Side-chain changes in a nanobody directed at a bacterial carrier domain

The target is a bacterial carrier domain-containing protein, or possibly one domain of it.

Target sequence: MRLAALPLTPNGKLDRKALPAPDDSAASSQPFEAPCGEVEERLARIWSELLDLPRVGRHDDFFALGGHSLLAVRLIERMRHEDLHADVASIFTAVSLAELARATTRLKEILL

Starting nanobody (the binder), numbered sequentially along the chain: EVQLVESGGGLVQAGGSLRLSCVASGINSNLERMAWYRQPPGNERDWVATIVRDMTAYADSVKGRFTVSRDNAKNTLYLQMNSLEPEDTATYYCWDVLRRIWGQGTLVTVSS

Backbone model:
């Protein structure tokens, strides 16, 4: 994060790629539930790629999973490239993938 | 229980400045993810700004004029509002994103 590629805990230890899924589930207060529907699935793929995680559930929170200012900018860019539109407010205030998805529309829907 | 109380609103001339405060109280109060919204008279509540950890984001209408910040020692969120315009007239609310708690609001009136 502040030191570039890897998010750190307040105690300065992190190796998310080497850790089993249980530590990743600590960043989510809910059990894993797979994305539901096309928008959630596309956002989950974008999030997993940006956050370098093996999977993202519909109750996961972008910022709790390690999202930071650079990743938020990239998220916005990636969403635009896939014709997904959400208000900037929703990107920064949504607390779950599902919540962001509900606030996201496909670009073709906007043009209708 | 966490409570949010806004203050600092009032009547100000166009071009003037105000600083709003939002004091958080209660067990486990945390200002890591906070937002400012405003509700102009007779209108819906609009997003103004968000702070997440060290990241800030602003609505286009206030970018460059408003600055959100926080003082964790005082459990206080701030909104510095400069170059105020009559269109900024609204009741301003702080919002705890994770807890989904609104403050009571503080009225800002900008006269031309």
């Amino acid at each position: 994060m502040r030191l570039a590629a890897l998010p750190l805990t307040p105690n300065g230890k992190l190796d998310r790629k080497a850790l089993p899924a249980p530590d990743d589930s600590a960043a989510s207060s809910q059990p894993f539930e797979a994305p539901c529907g096309e928008v959630e699935e596309r956002l989950a793929r974008i999030w997993s790629e940006l956050l370098d995680l093996p999977r993202v559930g519909r109750h996961d929170d972008f910022f709790a999973l390690g999202g930071h200012s650079l990743l938020a900018v990239r998220l916005i860019e990636r969403m635009r490239h896939e014709d997904l539109h959400a208000d900037v407010a929703s990107i920064f205030t949504a607390v779950s993938l599902a919540e962001l998805a509900r606030a996201t529309t496909r670009l073709k829907e906007i043009l209708l | 229980e966490v409570q949010l109380v806004e203050s600092g609103g009032g009547l100000v001339q166009a071009g003037g400045s105000l600083r709003l405060s939002c004091v958080a109280s209660g067990i486990n109060s945390n200002l890591e993810r906070m937002a400012w919204y405003r509700q102009p008279p007779g209108n819906e509540r609009d997003w103004v700004a968000t702070i997440v950890r060290d990241m800030t984001a602003y609505a286009d209408s206030v970018k460059g004029r408003f600055t959100v910040s926080r003082d964790n020692a005082k459990n206080t969120l701030y909104l510095q509002m400069n170059s105020l315009e009559p269109e900024d007239t609204a009741t301003y609310y702080c919002w705890d994103v994770l807890r989904r708690i609104w403050g009571q609001g503080t009225l800002v009136t900008v006269s031309s």

All structures and binding effects described here come from computation, and none has been measured.

The first variant is p.Val52Ile/p.Arg100Lys. In the binder, Val52 of CDR2 rests against target Phe63, and Arg100 of CDR3 forms a salt bridge with target Glu99. The pair is expected to enhance affinity and becomes the working design. Both interactions survive, and binder Trp47 and Leu98 now reach target Phe92 and Val95, respectively. Binder Arg53 loses a hydrogen bond to the backbone of target Gly67, and binder Met55 leaves target Ala72. Isoleucine may fill the space beside the aromatic ring more fully while lysine preserves the charge, but their contributions cannot be separated.

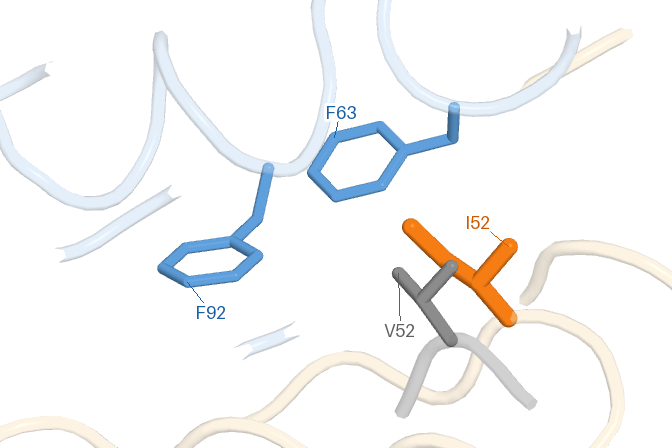
The p.Val52Ile change beside target Phe63 and Phe92, with the old side chain gray, the new one orange and target residues blue. Only one of the repeated predictions is pictured each time, with dashes for its possible hydrogen bonds; only those that persist from model to model count as bonds in the text.

In p.Val97Pro, the residue replaced is a CDR3 valine lying against target Thr93. This variant is more likely to bind, by the model, and is carried forward. Proline only grazes target Thr93 and Val95, while binder Arg33 gains contact with Val95. Because proline restricts the backbone, it may help by holding the loop in a suitable shape.

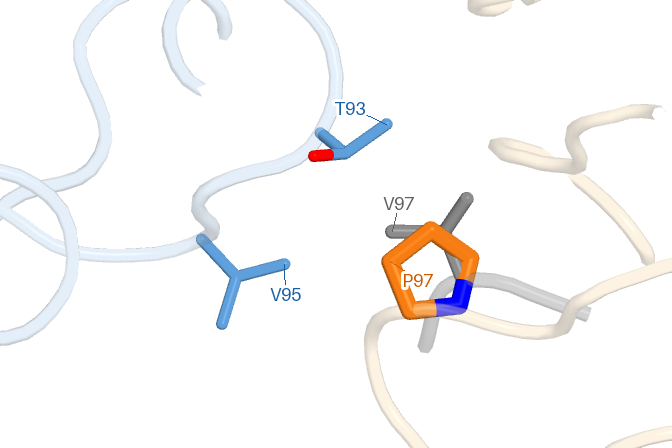
The p.Val97Pro change with target Thr93 and Val95.

The variant p.Arg33Tyr/p.Ala57Tyr alters two binder loops. Arg33 of CDR1 forms a salt bridge with target Asp61, donates a hydrogen bond to the backbone of Ala94 and lies against Phe63 and Val95; Ala57 of CDR2 touches target Phe92. The combination is predicted to be strongly deleterious and is discarded. No reliable bound arrangement emerges, so new contacts cannot be assigned. Loss of the positive charge and crowding at Phe92 are both plausible causes.

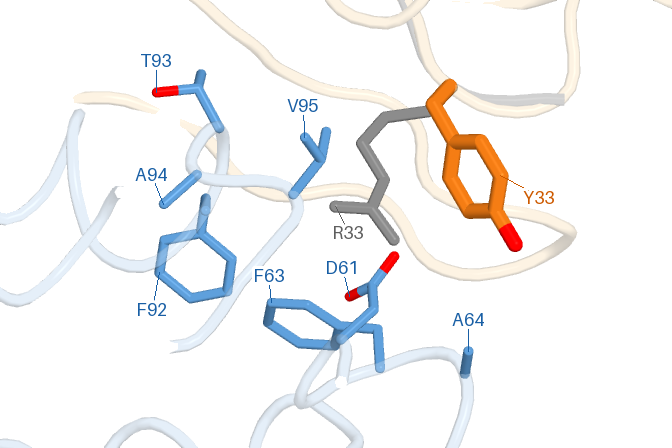
The p.Arg33Tyr change, overlaid on the earlier pose, near target Asp61, Phe63, Ala94 and Val95.

With p.Ala35Met, a long, flexible side chain replaces a CDR1 alanine that just brushes target Thr93. Affinity is expected to fall, and alanine stays. Methionine packs against Thr93, as does binder Trp47, and binder Pro97 settles against target Val95. Binder Thr50, however, exchanges its packing on target Phe92 for a hydrogen bond to that residue's backbone. The added bulk may disturb the fit around Phe92 by more than the new contacts repay.

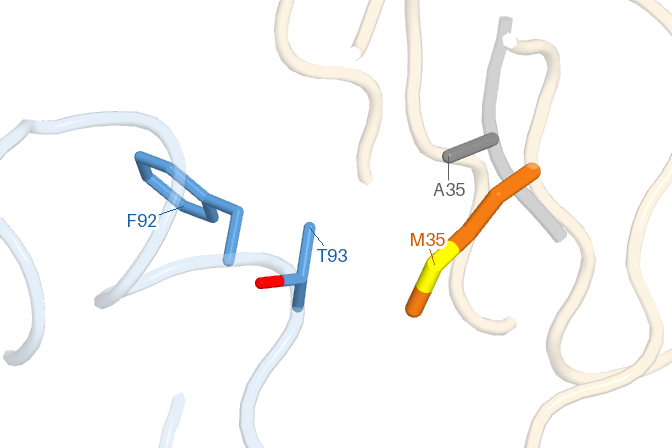
The p.Ala35Met change with target Phe92 and Thr93.

Next, p.Arg33Gly/p.Leu98Met removes the binder side chain that pairs with target Asp61 and replaces the CDR3 leucine touching target Val95. By the model, this variant is far less likely to bind, and it is dropped. Its position on the target is uncertain. Methionine remains hydrophobic, whereas glycine supplies none of arginine's side-chain interactions, making position 33 the likelier source of the loss.

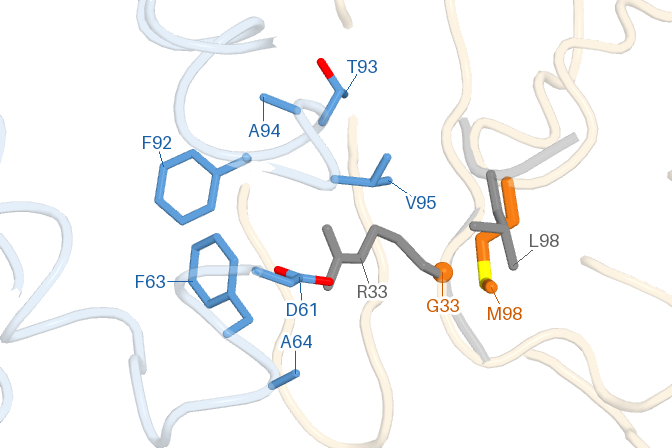
The p.Arg33Gly and p.Leu98Met changes, overlaid on the earlier pose, near target Asp61, Phe63, Ala94 and Val95.

The changes p.Arg33Trp/p.Ala57Val again involve the binder's partners for target Asp61 and Phe92. A large reduction in affinity is expected, so neither is kept. The complex cannot be modelled with confidence. Tryptophan offers a broad surface but no charge, which probably suits Asp61 poorly, although the branched valine could also interfere.

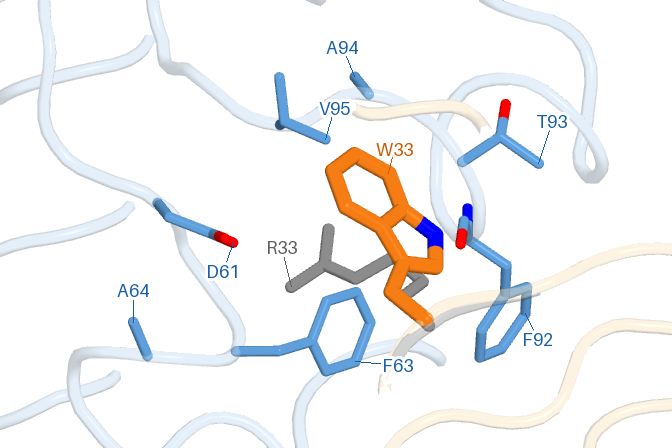
The p.Arg33Trp change, overlaid on the earlier pose, near target Asp61, Phe63, Ala94 and Val95.

In p.Arg33His/p.Leu98Ser, polar residues replace the arginine bridging to target Asp61 and the leucine resting on target Val95. The prediction is strongly deleterious, and the working design stands. Histidine hydrogen-bonds to the backbone of target Phe92 and touches Thr93, but the salt bridge is gone, and serine scarcely reaches Val95. Histidine is shorter than arginine and mostly uncharged at neutral pH, so it seems a poor substitute; weaker hydrophobic packing at position 98 may add to the cost.

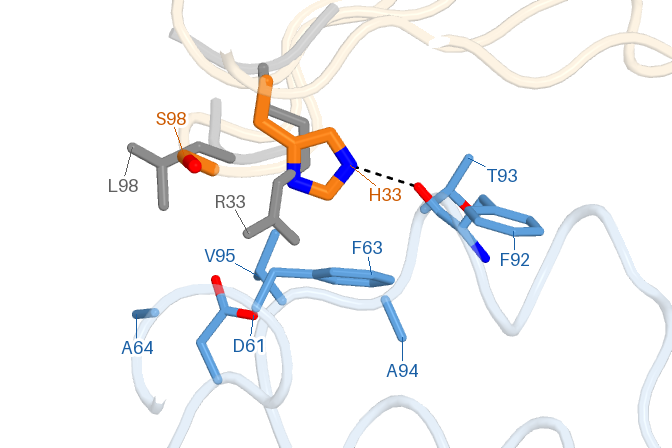
The p.Arg33His and p.Leu98Ser changes with target Asp61, Phe92, Thr93 and Val95.

Two rings enter CDR2 with p.Ile52Phe/p.Thr56His, where Ile52 contacts target Phe63 and Thr56 lightly touches target Ser69. This variant is less likely to bind, by the model, and is set aside. Phenylalanine covers target Phe63 and Ala64, and histidine remains marginal at Ser69, but binder Arg53 loses its hydrogen bond to the Phe63 backbone. The larger residue at position 52 may displace its neighbor, though the histidine's role is unresolved.

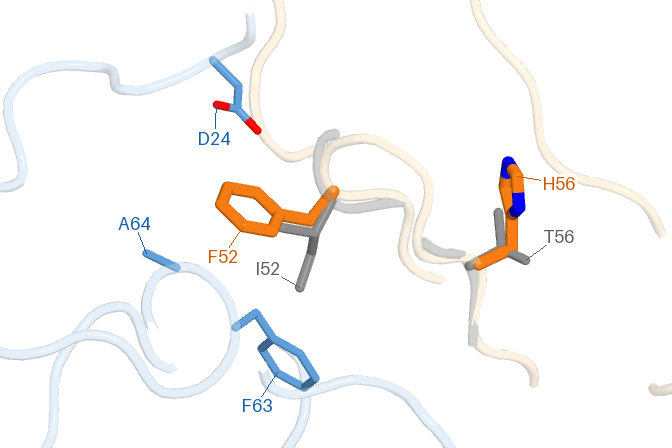
The p.Ile52Phe and p.Thr56His changes with target Asp24, Phe63 and Ala64, the old binder overlaid on the new pose.

The variant p.Ala57Trp/p.Lys100Arg enlarges the alanine beside target Phe92 and restores arginine opposite target Glu99. It is expected to reduce affinity and is not retained. The salt bridge persists and tryptophan contacts both target Phe63 and Phe92, while binder Met55 loses Phe92. Tryptophan may simply compete with its neighbor for space, but the return to arginine could also contribute.

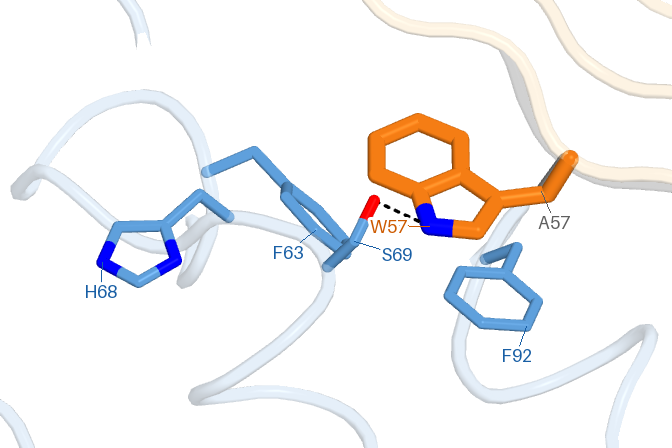
The p.Ala57Trp change with target Phe63, His68, Ser69 and Phe92, the old binder overlaid on the new pose.

In p.Asn30His/p.Met55Ile, the CDR1 asparagine has no lasting target contact, whereas the CDR2 methionine spreads across target Phe63, His68, Ser69 and Phe92. The pair is predicted to be beneficial and becomes the working design. His30 likewise makes no lasting contact, isoleucine keeps only Phe63 and His68, and binder Trp47 leaves target Phe92. The contacts do not explain the gain. A less flexible side chain at position 55 might help, but neither change is tested alone.

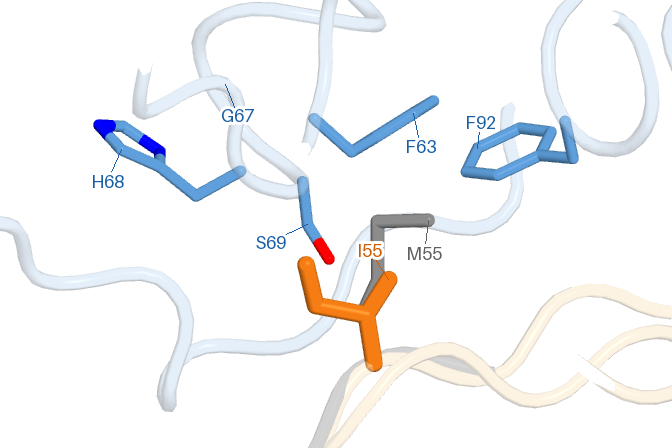
The p.Met55Ile change with target Phe63, His68, Ser69 and Phe92, the old binder overlaid on the new pose.

The next combination is p.Arg33Ser/p.Tyr58Met. Binder Arg33 now engages target Asp61, Ala94 and Val95, while Tyr58 of CDR2 has no persistent partner on the target. Binding becomes much less likely, by the model, and both changes are rejected. No dependable pose is found. Serine is neutral and short, and the loss of arginine's interactions is the simplest explanation.

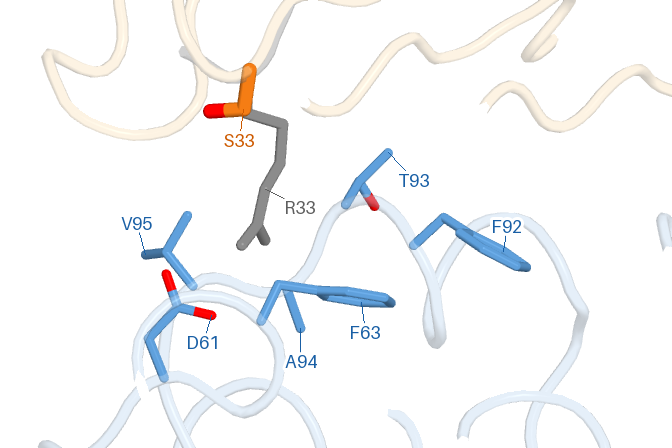
The p.Arg33Ser change, overlaid on the earlier pose, near target Asp61, Ala94 and Val95.

With p.Arg53Phe/p.Tyr58Leu, CDR2 gives up the arginine that hydrogen-bonds to the backbone of target Phe63, along with the noncontacting tyrosine. The variant is predicted to be deleterious and is not adopted. The binder shifts on the target, Phe53 only skims target Phe63 and Ala64, and Leu58 makes no stable contact. A phenylalanine side chain cannot donate a hydrogen bond, which may leave the loop less firmly placed.

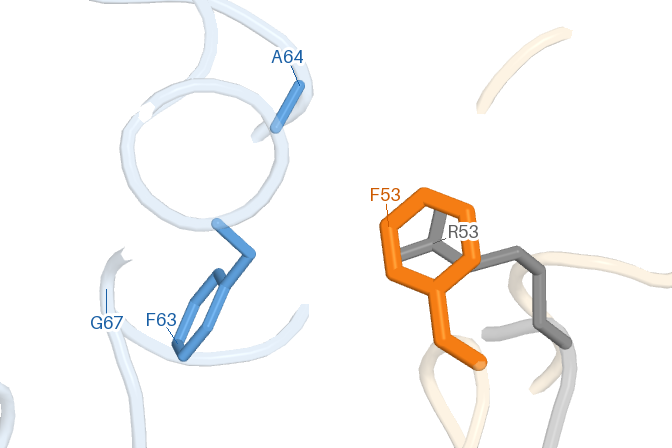
The p.Arg53Phe change with target Phe63, Ala64 and Gly67.

The single change p.Lys100Tyr replaces the binder's salt-bridge partner for target Glu99. Lower affinity is expected, and lysine is kept. Tyrosine finds no consistent contact, and although binder Pro97 gains target Val95, this apparently does not compensate for the lost charge pair.

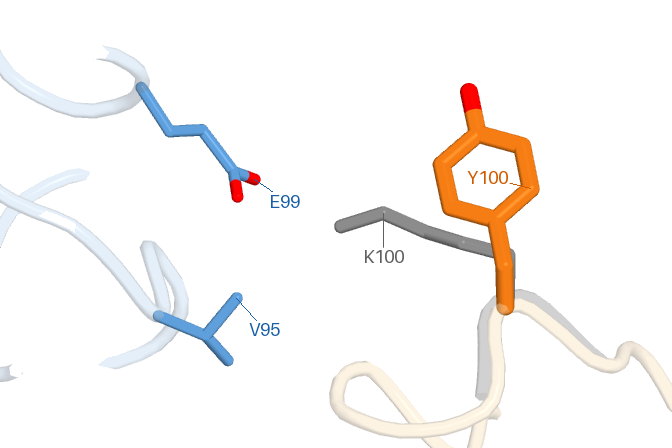
The p.Lys100Tyr change with target Val95 and Glu99.

In p.Arg33Phe/p.Ala59Glu, the arginine engaging target Asp61, Ala94 and Val95 changes together with a CDR2 alanine that has no regular target contact. The model makes this variant far less likely to bind, and it goes no further. The bound geometry is uncertain. Aromatic bulk again appears unable to replace arginine's charge and hydrogen bonding, though an effect of the added glutamate cannot be excluded.

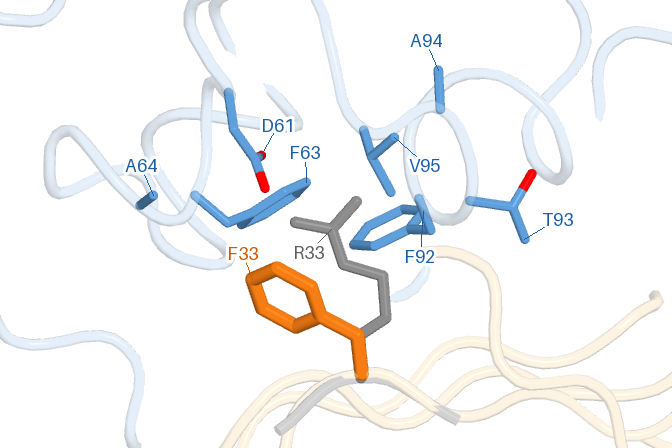
The p.Arg33Phe change, overlaid on the earlier pose, near target Asp61, Ala94 and Val95.

On its own, p.Tyr58Leu alters a binder residue with no sustained target contact. It is predicted to be neutral, and the working design keeps tyrosine. Leucine also stays clear of the target. This tolerance suggests that p.Arg53Phe caused the loss when the two changes were combined.

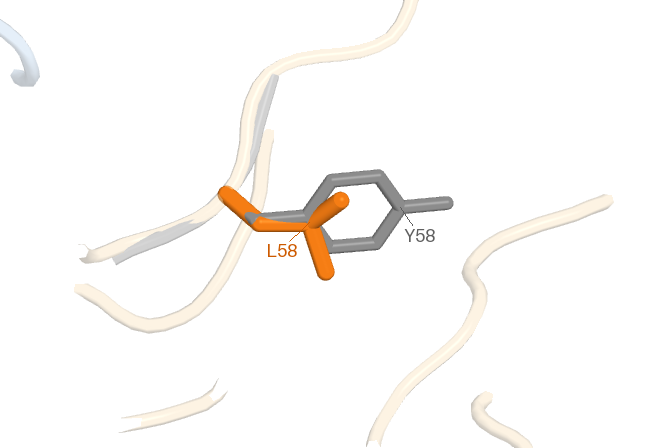
The p.Tyr58Leu change, with no target residue close enough to be drawn.

The variant p.Thr50Trp/p.Ala57Tyr enlarges two CDR2 residues that both lie against target Phe92. It is expected to reduce affinity sharply and is discarded. The model yields no trustworthy pose. The small original side chains probably leave room for the target's ring, which two aromatic replacements could obstruct.

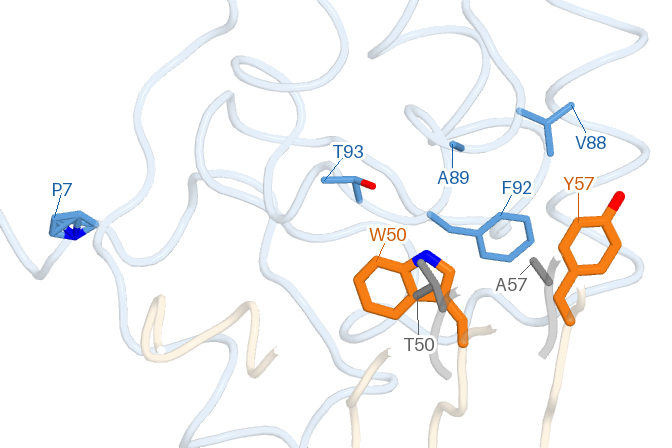
The p.Thr50Trp and p.Ala57Tyr changes with target Val88, Ala89, Phe92 and Thr93.

With p.Ser29Ala/p.Pro97Val, a CDR1 serine lacking steady target contact changes alongside the proline that now rests on target Thr93. The predicted effect is deleterious, so both original residues stay. Ala29 makes no steady contact either, and valine still touches Thr93. The contacts offer no explanation, but the result agrees with the earlier gain from proline alone and a possible role in shaping CDR3.

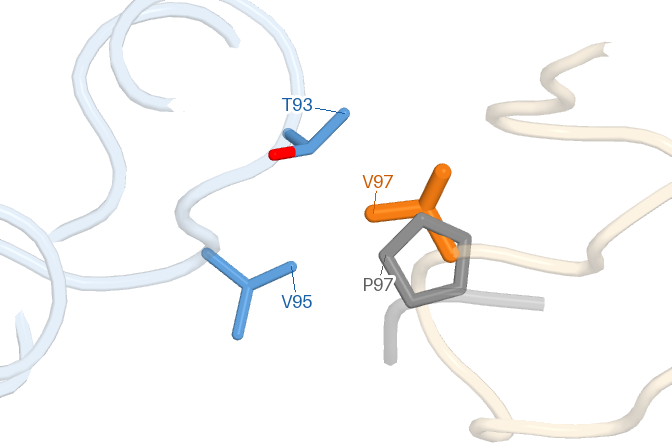
The p.Pro97Val change with target Thr93 and Val95.

The change p.Lys100Glu reverses the charge of the binder residue paired with target Glu99. This variant is less likely to bind, by the model, and is not kept. Glutamate makes no lasting contact, while binder Pro97 again gains target Val95. As with tyrosine, the missing salt bridge probably accounts for the loss, here perhaps compounded by repulsion.

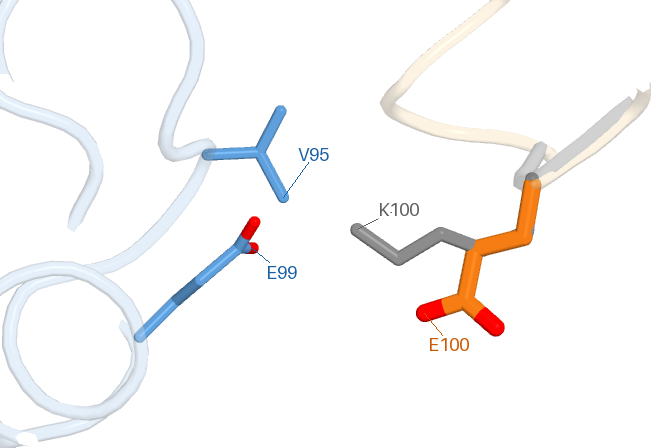
The p.Lys100Glu change with target Val95 and Glu99.

The best design overall carries p.Asn30His/p.Val52Ile/p.Met55Ile/p.Val97Pro/p.Arg100Lys. Its interface is modelled with confidence, and it is predicted to be far more likely to bind than the starting nanobody.

Final sequence: EVQLVESGGGLVQAGGSLRLSCVASGINSHLERMAWYRQPPGNERDWVATIIRDITAYADSVKGRFTVSRDNAKNTLYLQMNSLEPEDTATYYCWDPLRKIWGQGTLVTVSS

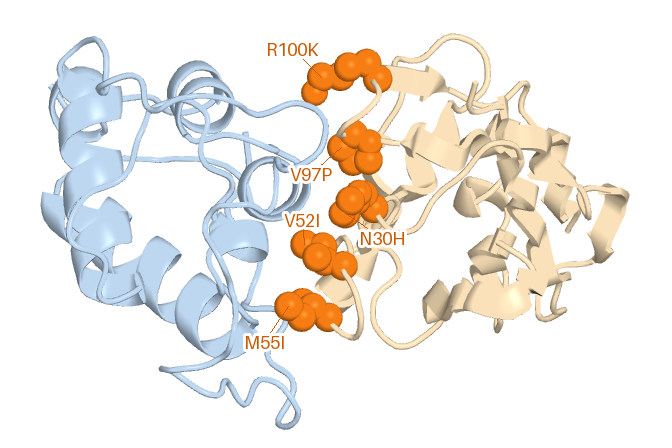
The final complex, with the target pale blue, the binder pale orange and side chains that differ from the start shown as orange spheres.

For this target, the predictions favor a compact, largely hydrophobic contact surface supported by positive charges. Binder Arg33 appears most important, pairing with target Asp61 and engaging Ala94 and Val95: every variant replacing it fares far worse, although each includes a second change. Position 100 favors a positive residue, here lysine, opposite target Glu99, and binder Arg53 supplies a hydrogen bond to the backbone of target Phe63.

Around target Phe63, His68 and Phe92, the predictions favor modest binder side chains, with isoleucine at 52 and 55, threonine at 50 and alanine at 57. Framework Trp47 covers target Val88 and Ala89, though it is never varied, and proline is preferred at binder position 97 beside target Thr93. Binder position 58 tolerates leucine. The predictions argue against removing either salt bridge, lengthening binder Ala35 to methionine, or crowding the CDR2 contact positions with aromatic rings, even where the added bulk creates new contacts.